Shaping an antibody against a helix-turn-helix domain

The target was a helix-turn-helix DNA binding domain protein: MSLLADLAGLQPRTCPACDWAGARSKQERAEINTAVESAKRGEVQFTDVLRVLVKHGMPDMNPQSWRHHARNHHVPD

The starting binder was an antibody Fv: VH: QVQLVQSGAEVKKPGASVKVSCKASGYTSTGTAIHWVRQAPGQGLEWMGYIYLDSDDTEYNQKFKDRVTMTRDTSTSTVYMELSSLRSEDTAVYYCARTSVSESSFDYWGQGTLVTVSS VL: DVVMTQSPLSLPVTLGQPASISCRSSQSLLLSKGNNYLHWFQQRPGQSPRRLIYKASNRASGVPDRFSGSGSGTDFTLKISRVEAEDVGVYYCSQSLQDPYTFGGGTKVEIK

Folding the sequences together gives this model.
């Protein structure tokens, strides 16, 4: 199960970012998960992760929604 | 019509704590964050952090991280900001302000709460 | 932290004349797709701040069309096309792209 599928854990809401991430390769999903976990630990800013993901094709999110979304997902690890 | 109504002015001694409330009334959707912004007399605005009304998701300005706590009571649509170990430089008007998911900008502000810290 | 620098700090204006306020950020506030997370607020004497402009150029509901915002990246401008007496107050820019959110130092607009 991809990390970004866990980001869509809030059931009734659609998540274009989650759909995009689920279509990434296994390696890409692992890299996304690593970056999000680094942001949760305060090692990078959530907004820096957002900027990189959007540069690589993830649908836009405003920064505050992104931080909230990424922080509230459960990761299987 | 959205309103943010704050608790009344407080006078505190150095070393004490203060807890300011901010009640959101009117239409308030899920995904709404309440931020705290303070303004010392004659000075500009300083962001302190936020909390979401419908979760414990918080973010604090590192300047205050060891002294600030934000909590919520979703049943009353109220958030609280507690600042501990008060110093004279904490004398300020404390504002709560709302962001919506779509704009990432403070669209509604409370009336402000003056906190005076004096010996 | 993203440093927001406003100029001028004090802006005496003649009623009916234009006014212009500059805000410069130490880092780009542009996310992809042209979204700049730079906002403008007005604080009249004795009042709470009031939103004027969000995301650089979008006028907030209820704000007169004499207020406009422009700019991108690191350089932004708030313009008042014809200053009215009710426009007296302090104007702040702010950014909401990076934590901590930060504000400019303010520009005090006065009628001379």
């Amino acid at each position: 199960m991809s990390l970004l599928a866990d980001l869509a854990g809030l059931q009734p809401r659609t998540c274009p970012a989650c759909d995009w991430a689920g279509a990434r390769s296994k390696q890409e999903r692992a890299e996304i998960n690593t970056a999000v976990e680094s942001a949760k630990r305060g090692e990078v800013q959530f907004t820096d992760v957002l900027r990189v993901l959007v540069k690589h094709g993830m649908p836009d999110m405003n920064p505050q929604s992104w931080r909230h979304h990424a922080r509230n997902h459960h990761v299987p690890d | 019509q959205v309103q943010l109504v704050q608790s009344g002015a407080e006078v505190k001694k150095p070393g004490a704590s203060v807890k300011v409330s901010c009640k959101a009334s009117g239409y308030t959707s899920t995904g709404t964050a309440i931020h705290w912004v303070r303004q010392a007399p004659g000075q500009g605005l300083e962001w302190m952090g936020y909390i979401y009304l419908d979760s414990d998701d918080t973010e604090y300005n590192q300047k205050f991280k060891d002294r600030v706590t934000m909590t919520r009571d979703t049943s009353t649509s109220t958030v609280y900001m507690e600042l501990s170990s008060l110093r004279s430089e904490d004398t300020a008007v404390y504002y709560c302000a709302r962001t919506s998911v779509s704009e990432s900008s403070f669209d509604y502000w409370g009336q402000g709460t003056l906190v005076t810290v004096s010996s | 932290d993203v440093v927001m620098t406003q100029s001028p700090l004090s802006l005496p204006v003649t009623l009916g004349q234009p006014a212009s306020i500059s805000c410069r950020s130490s880092q780009s506030l542009l996310l992809s797709k042209g979204n700049n997370y730079l906002h403008w607020f007005q604080q009249r004497p004795g009042q709470s701040p009031r939103r004027l402009i969000y995301k650089a150029s979008n006028r907030a509901s209820g704000v007169p069309d004499r207020f406009s915002g422009s700019g991108s990246g690191t350089d932004f401008t708030l313009k008042i096309s014809r200053v009215e007496a009710e426009d007296v107050g302090v104007y702040y820019c702010s950014q909401s792209l990076q934590d901590p959110y930060t504000f400019g130092g303010g520009t005090k607009v006065e009628i001379k």

The site spanned helical and loop residues from Gln45 to Asn72, with the heavy chain around Gln64, His68 and Arg71 and the light chain around Thr47, Pro63 and Arg67. Antibody residues carry H: or L: and are numbered sequentially along each chain; unprefixed residues are the target's. All structures and effects on binding were computed, not measured. Each round was compared with the reference, the best design so far.

We began with asparagine in place of H:Ser104, which lay against Asn62, and glutamate in place of L:Gln98, which grazed Gln45, Thr47, Asp48 and Arg51. Computed binding went up, and both entered the reference. The asparagine added a hydrogen bond to Gln64's backbone, and the glutamate bonded to Thr47. Either could explain the gain.

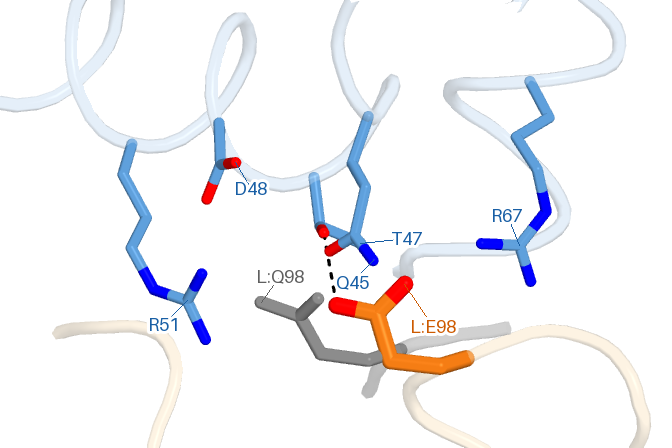
Glutamate (orange) in place of L:Gln98 (gray), with target residues including Thr47 and Arg67 in blue. Here and below, any dashes link polar atoms that lie close in one sampled model; the text goes by what most predictions agree on, which may be fewer bonds.

Next came phenylalanine in place of L:Leu31, which rested on Leu50, Arg51 and Pro63. This was expected to hurt. The variant could not be placed reliably, so any clash from the ring remained conjecture.

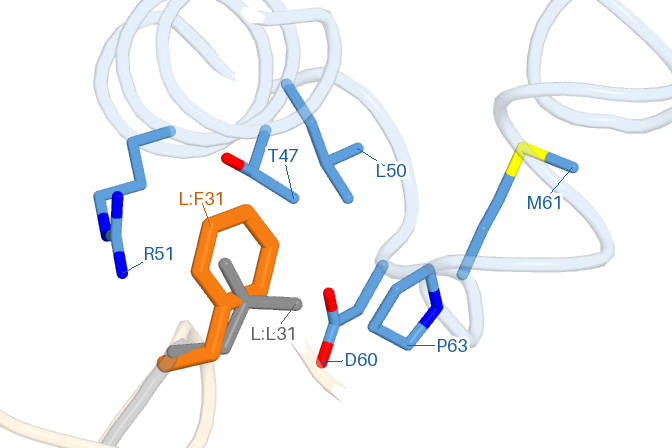
Phenylalanine in place of L:Leu31, overlaid on the earlier pose near Leu50, Arg51 and Pro63.

Round three put tyrosine in place of H:His35, a hydrogen-bond partner of Gln64, and asparagine in place of L:Tyr37, which bonded to Asn62 and covered it and Pro63. The modelled interaction got weaker. The new tyrosine still bonded to Gln64, but the asparagine only brushed Pro63, suggesting that the lost ring mattered.

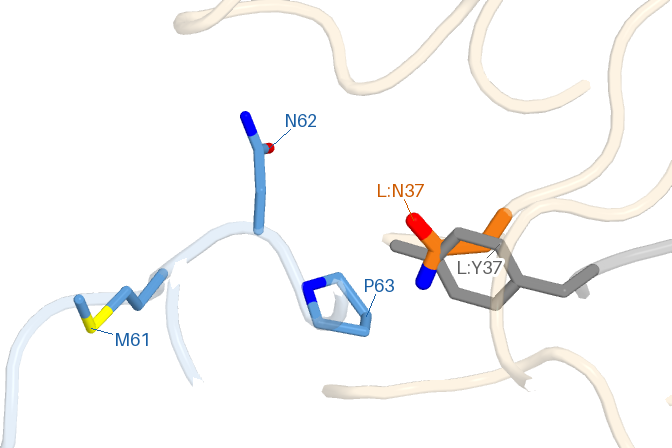
Asparagine in place of L:Tyr37, beside Asn62 and Pro63.

Round four tried threonine in place of H:Glu103, which scarcely reached Asn62. Computed binding held about level, and the reference stayed. Threonine made no lasting contact, so this charge seemed dispensable.

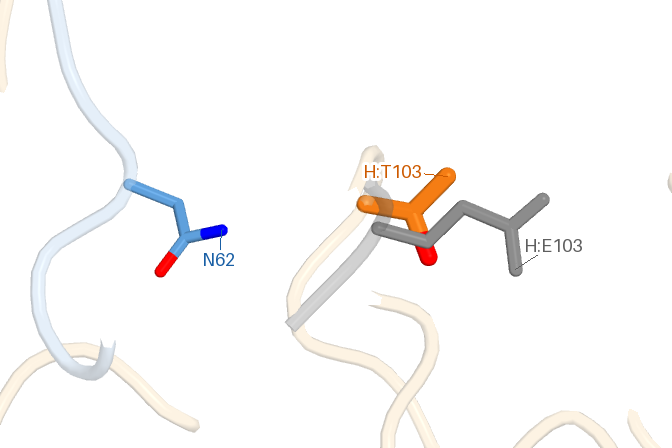
Threonine in place of H:Glu103, near Asn62.

Then came phenylalanine in place of L:Ser32, which hydrogen-bonded to Asp60, and valine in place of L:Asp99, which formed a salt bridge with Arg67. The predicted gain was large, and both were carried forward. The ring settled on Leu50, Arg51, Val54 and Asp60, plausibly burying a largely nonpolar patch. Valine lay against Arg67, whose salt bridge passed to L:Glu98, while L:Lys33 paired with Asp60. Neither mutation was tested alone.

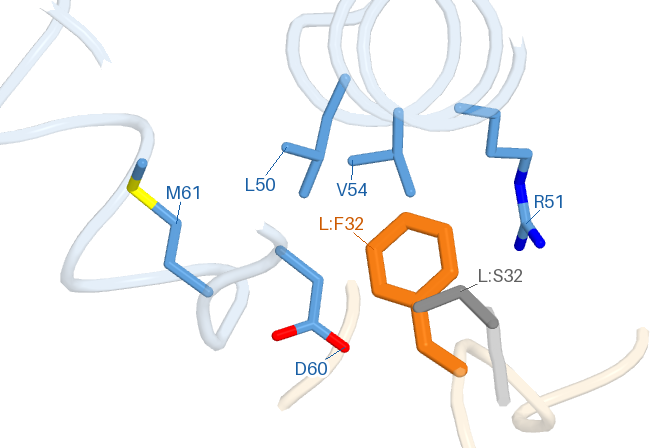
Phenylalanine in place of L:Ser32, with Leu50, Arg51, Val54 and Asp60.

Round six combined arginine in place of H:Tyr52, which bonded to Gln64 and leaned on His68, with glutamine in place of H:Asn104, which contacted Asn62 and Gln64's backbone. The pair was computed to be unfavorable. Arginine engaged His68 and glutamine stayed on Asn62, but neither bonded to Gln64. That may have been the cost, along with the broken salt bridge between H:Asp57 and Arg71.

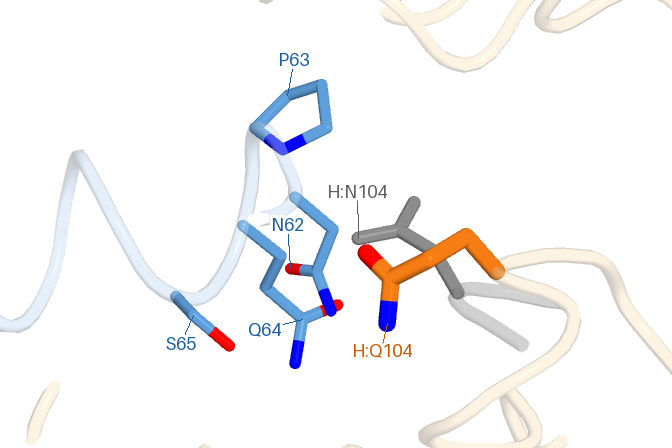
Glutamine in place of H:Asn104, beside Asn62 and Gln64.

Round seven put glycine in place of H:Ser100, which had no stable hold on the target. Predicted binding was essentially unchanged, and serine was kept. Glycine made no lasting contact either, so little seemed at stake.

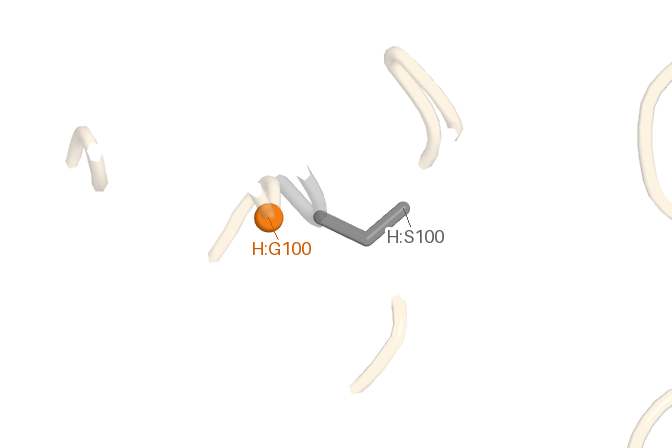
Glycine in place of H:Ser100, with no target residue close enough to draw.

We then had threonine in place of H:Asp57, which bonded to His68 and paired with Arg71, and phenylalanine in place of L:Tyr37, which lay over Asn62 and Pro63. Computed binding went down sharply. Phenylalanine preserved the packing, whereas threonine bonded only to Asn72. The missing negative charge beside Arg71 was therefore the likelier culprit.

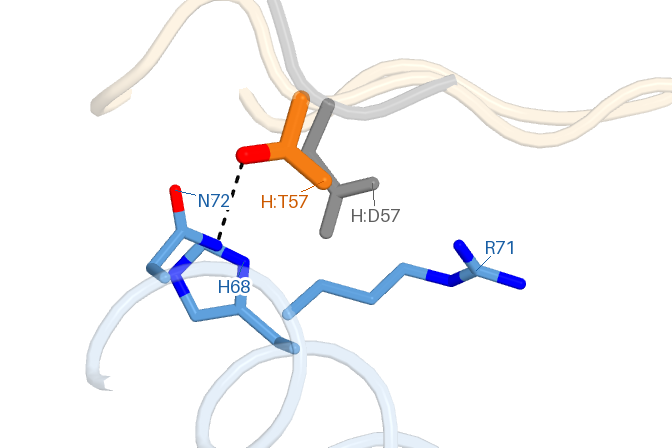
Threonine in place of H:Asp57, near His68, Arg71 and Asn72.

Round nine tested leucine in place of H:Tyr52, the partner of Gln64 and His68. The result was a predicted loss. Leucine still touched His68 but could not hydrogen-bond to Gln64; H:Asn104 also let go, and H:Asp57 lost its salt bridge. As with arginine, reaching His68 apparently could not make up for the tyrosine.

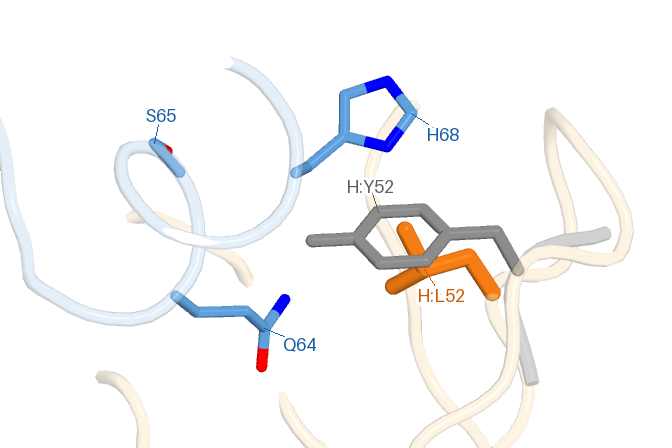
Leucine in place of H:Tyr52, near Gln64 and His68.

Round ten brought tyrosine in place of H:Asn104, on Asn62 and Gln64's backbone, and alanine in place of L:Tyr37, on Asn62 and Pro63. The modelled interaction got much weaker. The new tyrosine covered Asn62 and Pro63 but lacked the backbone bond, and alanine lost touch. A ring supplied from the other chain seemed a poor substitute.

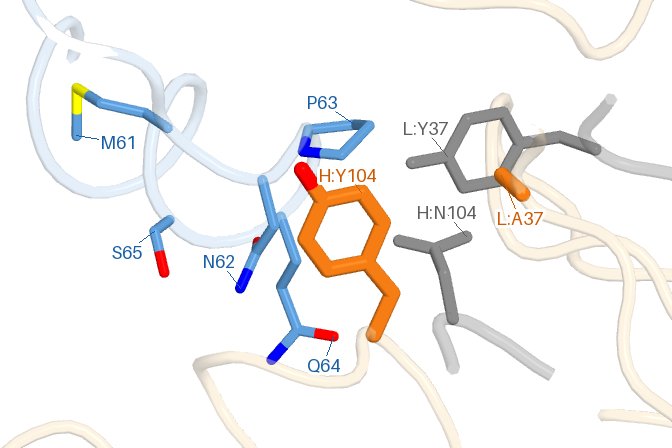
Tyrosine in place of H:Asn104 and alanine in place of L:Tyr37, around Asn62, Pro63 and Gln64.

Next were tryptophan in place of H:Tyr50, which touched Gln64 and bonded to Arg71, and aspartate in place of L:Leu97, which sat on Thr47 and Pro63 and bonded to Arg67 through its backbone. Together they were expected to hurt badly. Tryptophan lay on Gln64 and Arg67 without bonding to Arg71, and aspartate only skimmed its neighbors. A charge probably suited the nonpolar face of Pro63 poorly, though either mutation could be responsible.

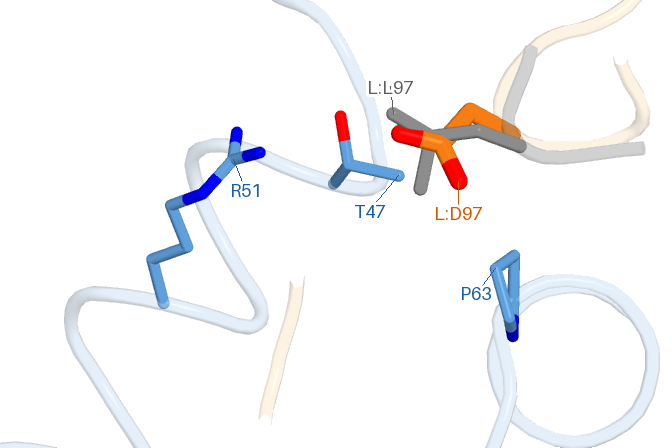
Aspartate in place of L:Leu97, near Thr47, Arg51 and Pro63.

Round twelve put methionine in place of H:Thr99, which hydrogen-bonded to Gln64. This was computed to be favorable and became the reference. Methionine packed against Gln64, while L:Tyr37, L:Lys55 and the backbone of H:Ser102 gained hydrogen bonds to Asn62. With other polar partners already serving Gln64, filling space was perhaps worth more here.

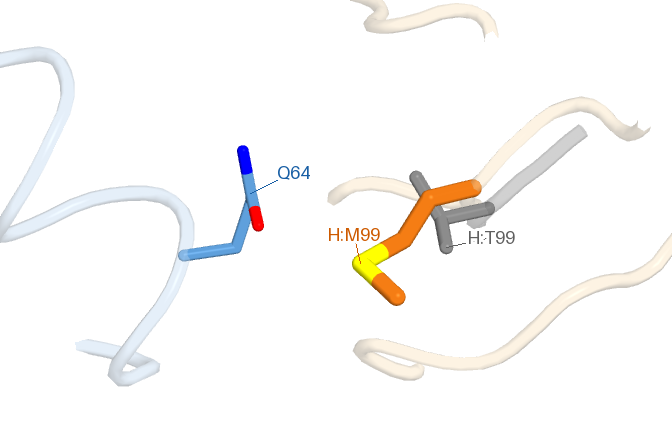
Methionine in place of H:Thr99, beside Gln64.

Round thirteen paired glycine in place of H:Tyr50, which contacted Gln64 and Arg71, with isoleucine in place of L:Leu30, at the fringe of Arg51. A large predicted loss followed. Isoleucine's backbone bonded to Arg51, but glycine held nothing, and H:Tyr52 and H:Asp57 lost their bonds to Gln64 and His68. The missing ring may have been supporting its neighbors.

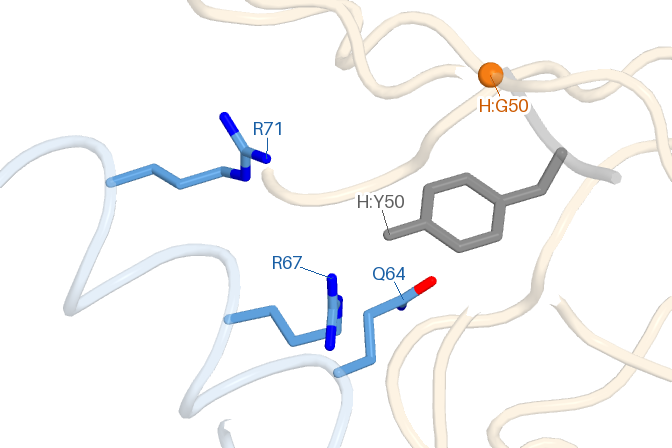
Glycine in place of H:Tyr50, with Gln64, Arg67 and Arg71.

Then came methionine in place of H:Asn104, against Asn62 and Gln64's backbone, and isoleucine in place of L:Leu31, against Arg51 and Pro63. Computed binding went down steeply. Methionine spread over Asn62, Pro63 and Gln64 without the backbone bond, and isoleucine missed Pro63. H:Met99 left Gln64 and the bonding around Asn62 thinned, suggesting a disturbed fit.

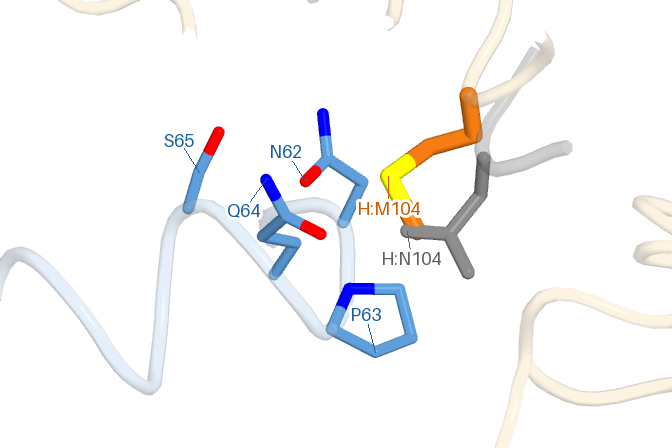
Methionine in place of H:Asn104, near Asn62, Pro63 and Gln64.

Round fifteen tried tyrosine in place of L:Leu31, again the residue on Arg51 and Pro63. The modelled interaction became far weaker. The ring met Leu50 and Arg51 but not Pro63, and across the interface H:Tyr50 and H:Glu59 released Arg71. Taken with phenylalanine and isoleucine, this suggested that leucine's particular shape mattered.

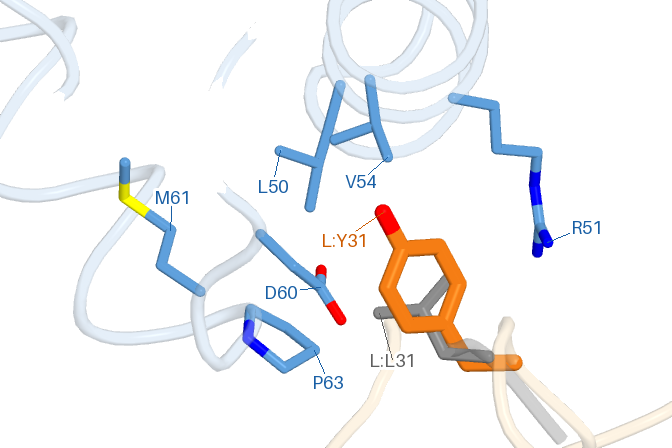
Tyrosine in place of L:Leu31, near Leu50, Arg51 and Pro63.

The best design was that of round twelve, with a confidently modelled interface and far stronger predicted binding than the start: VH: QVQLVQSGAEVKKPGASVKVSCKASGYTSTGTAIHWVRQAPGQGLEWMGYIYLDSDDTEYNQKFKDRVTMTRDTSTSTVYMELSSLRSEDTAVYYCARMSVSENSFDYWGQGTLVTVSS VL: DVVMTQSPLSLPVTLGQPASISCRSSQSLLLFKGNNYLHWFQQRPGQSPRRLIYKASNRASGVPDRFSGSGSGTDFTLKISRVEAEDVGVYYCSQSLEVPYTFGGGTKVEIK

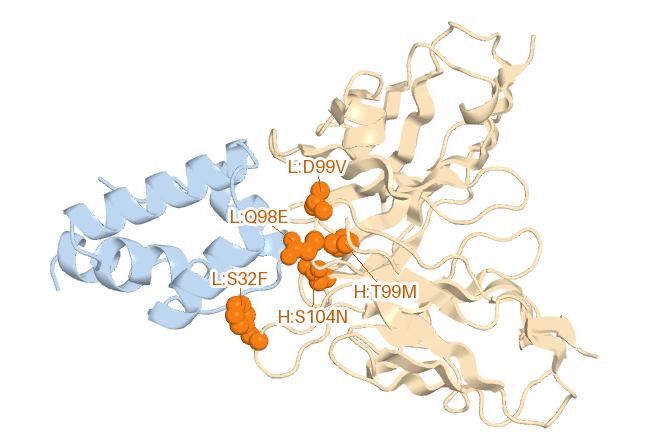
The whole final complex, target pale blue and binder pale orange, with side chains that differ from the start as orange spheres.

So what did this target want? The predictions favored nonpolar cover from Leu50 to Val54 and over Pro63, supplied by L:Phe32, L:Leu31, L:Leu97 and the ring of L:Tyr37. Around Asn62 and Gln64 they favored hydrogen bonds from H:Asn104 and H:Tyr52, with packing from H:Met99. The arginines were best served by acids: L:Glu98 for Arg67, alongside L:Val99, and H:Asp57 and H:Glu59 for Arg71, with H:Tyr50's hydroxyl.

The changes to avoid were rings at L:Leu31, replacement of H:Tyr52 and, on the less certain evidence of paired mutations, shrinking L:Tyr37, enlarging H:Asn104, replacing H:Tyr50, neutralizing H:Asp57 or charging L:Leu97.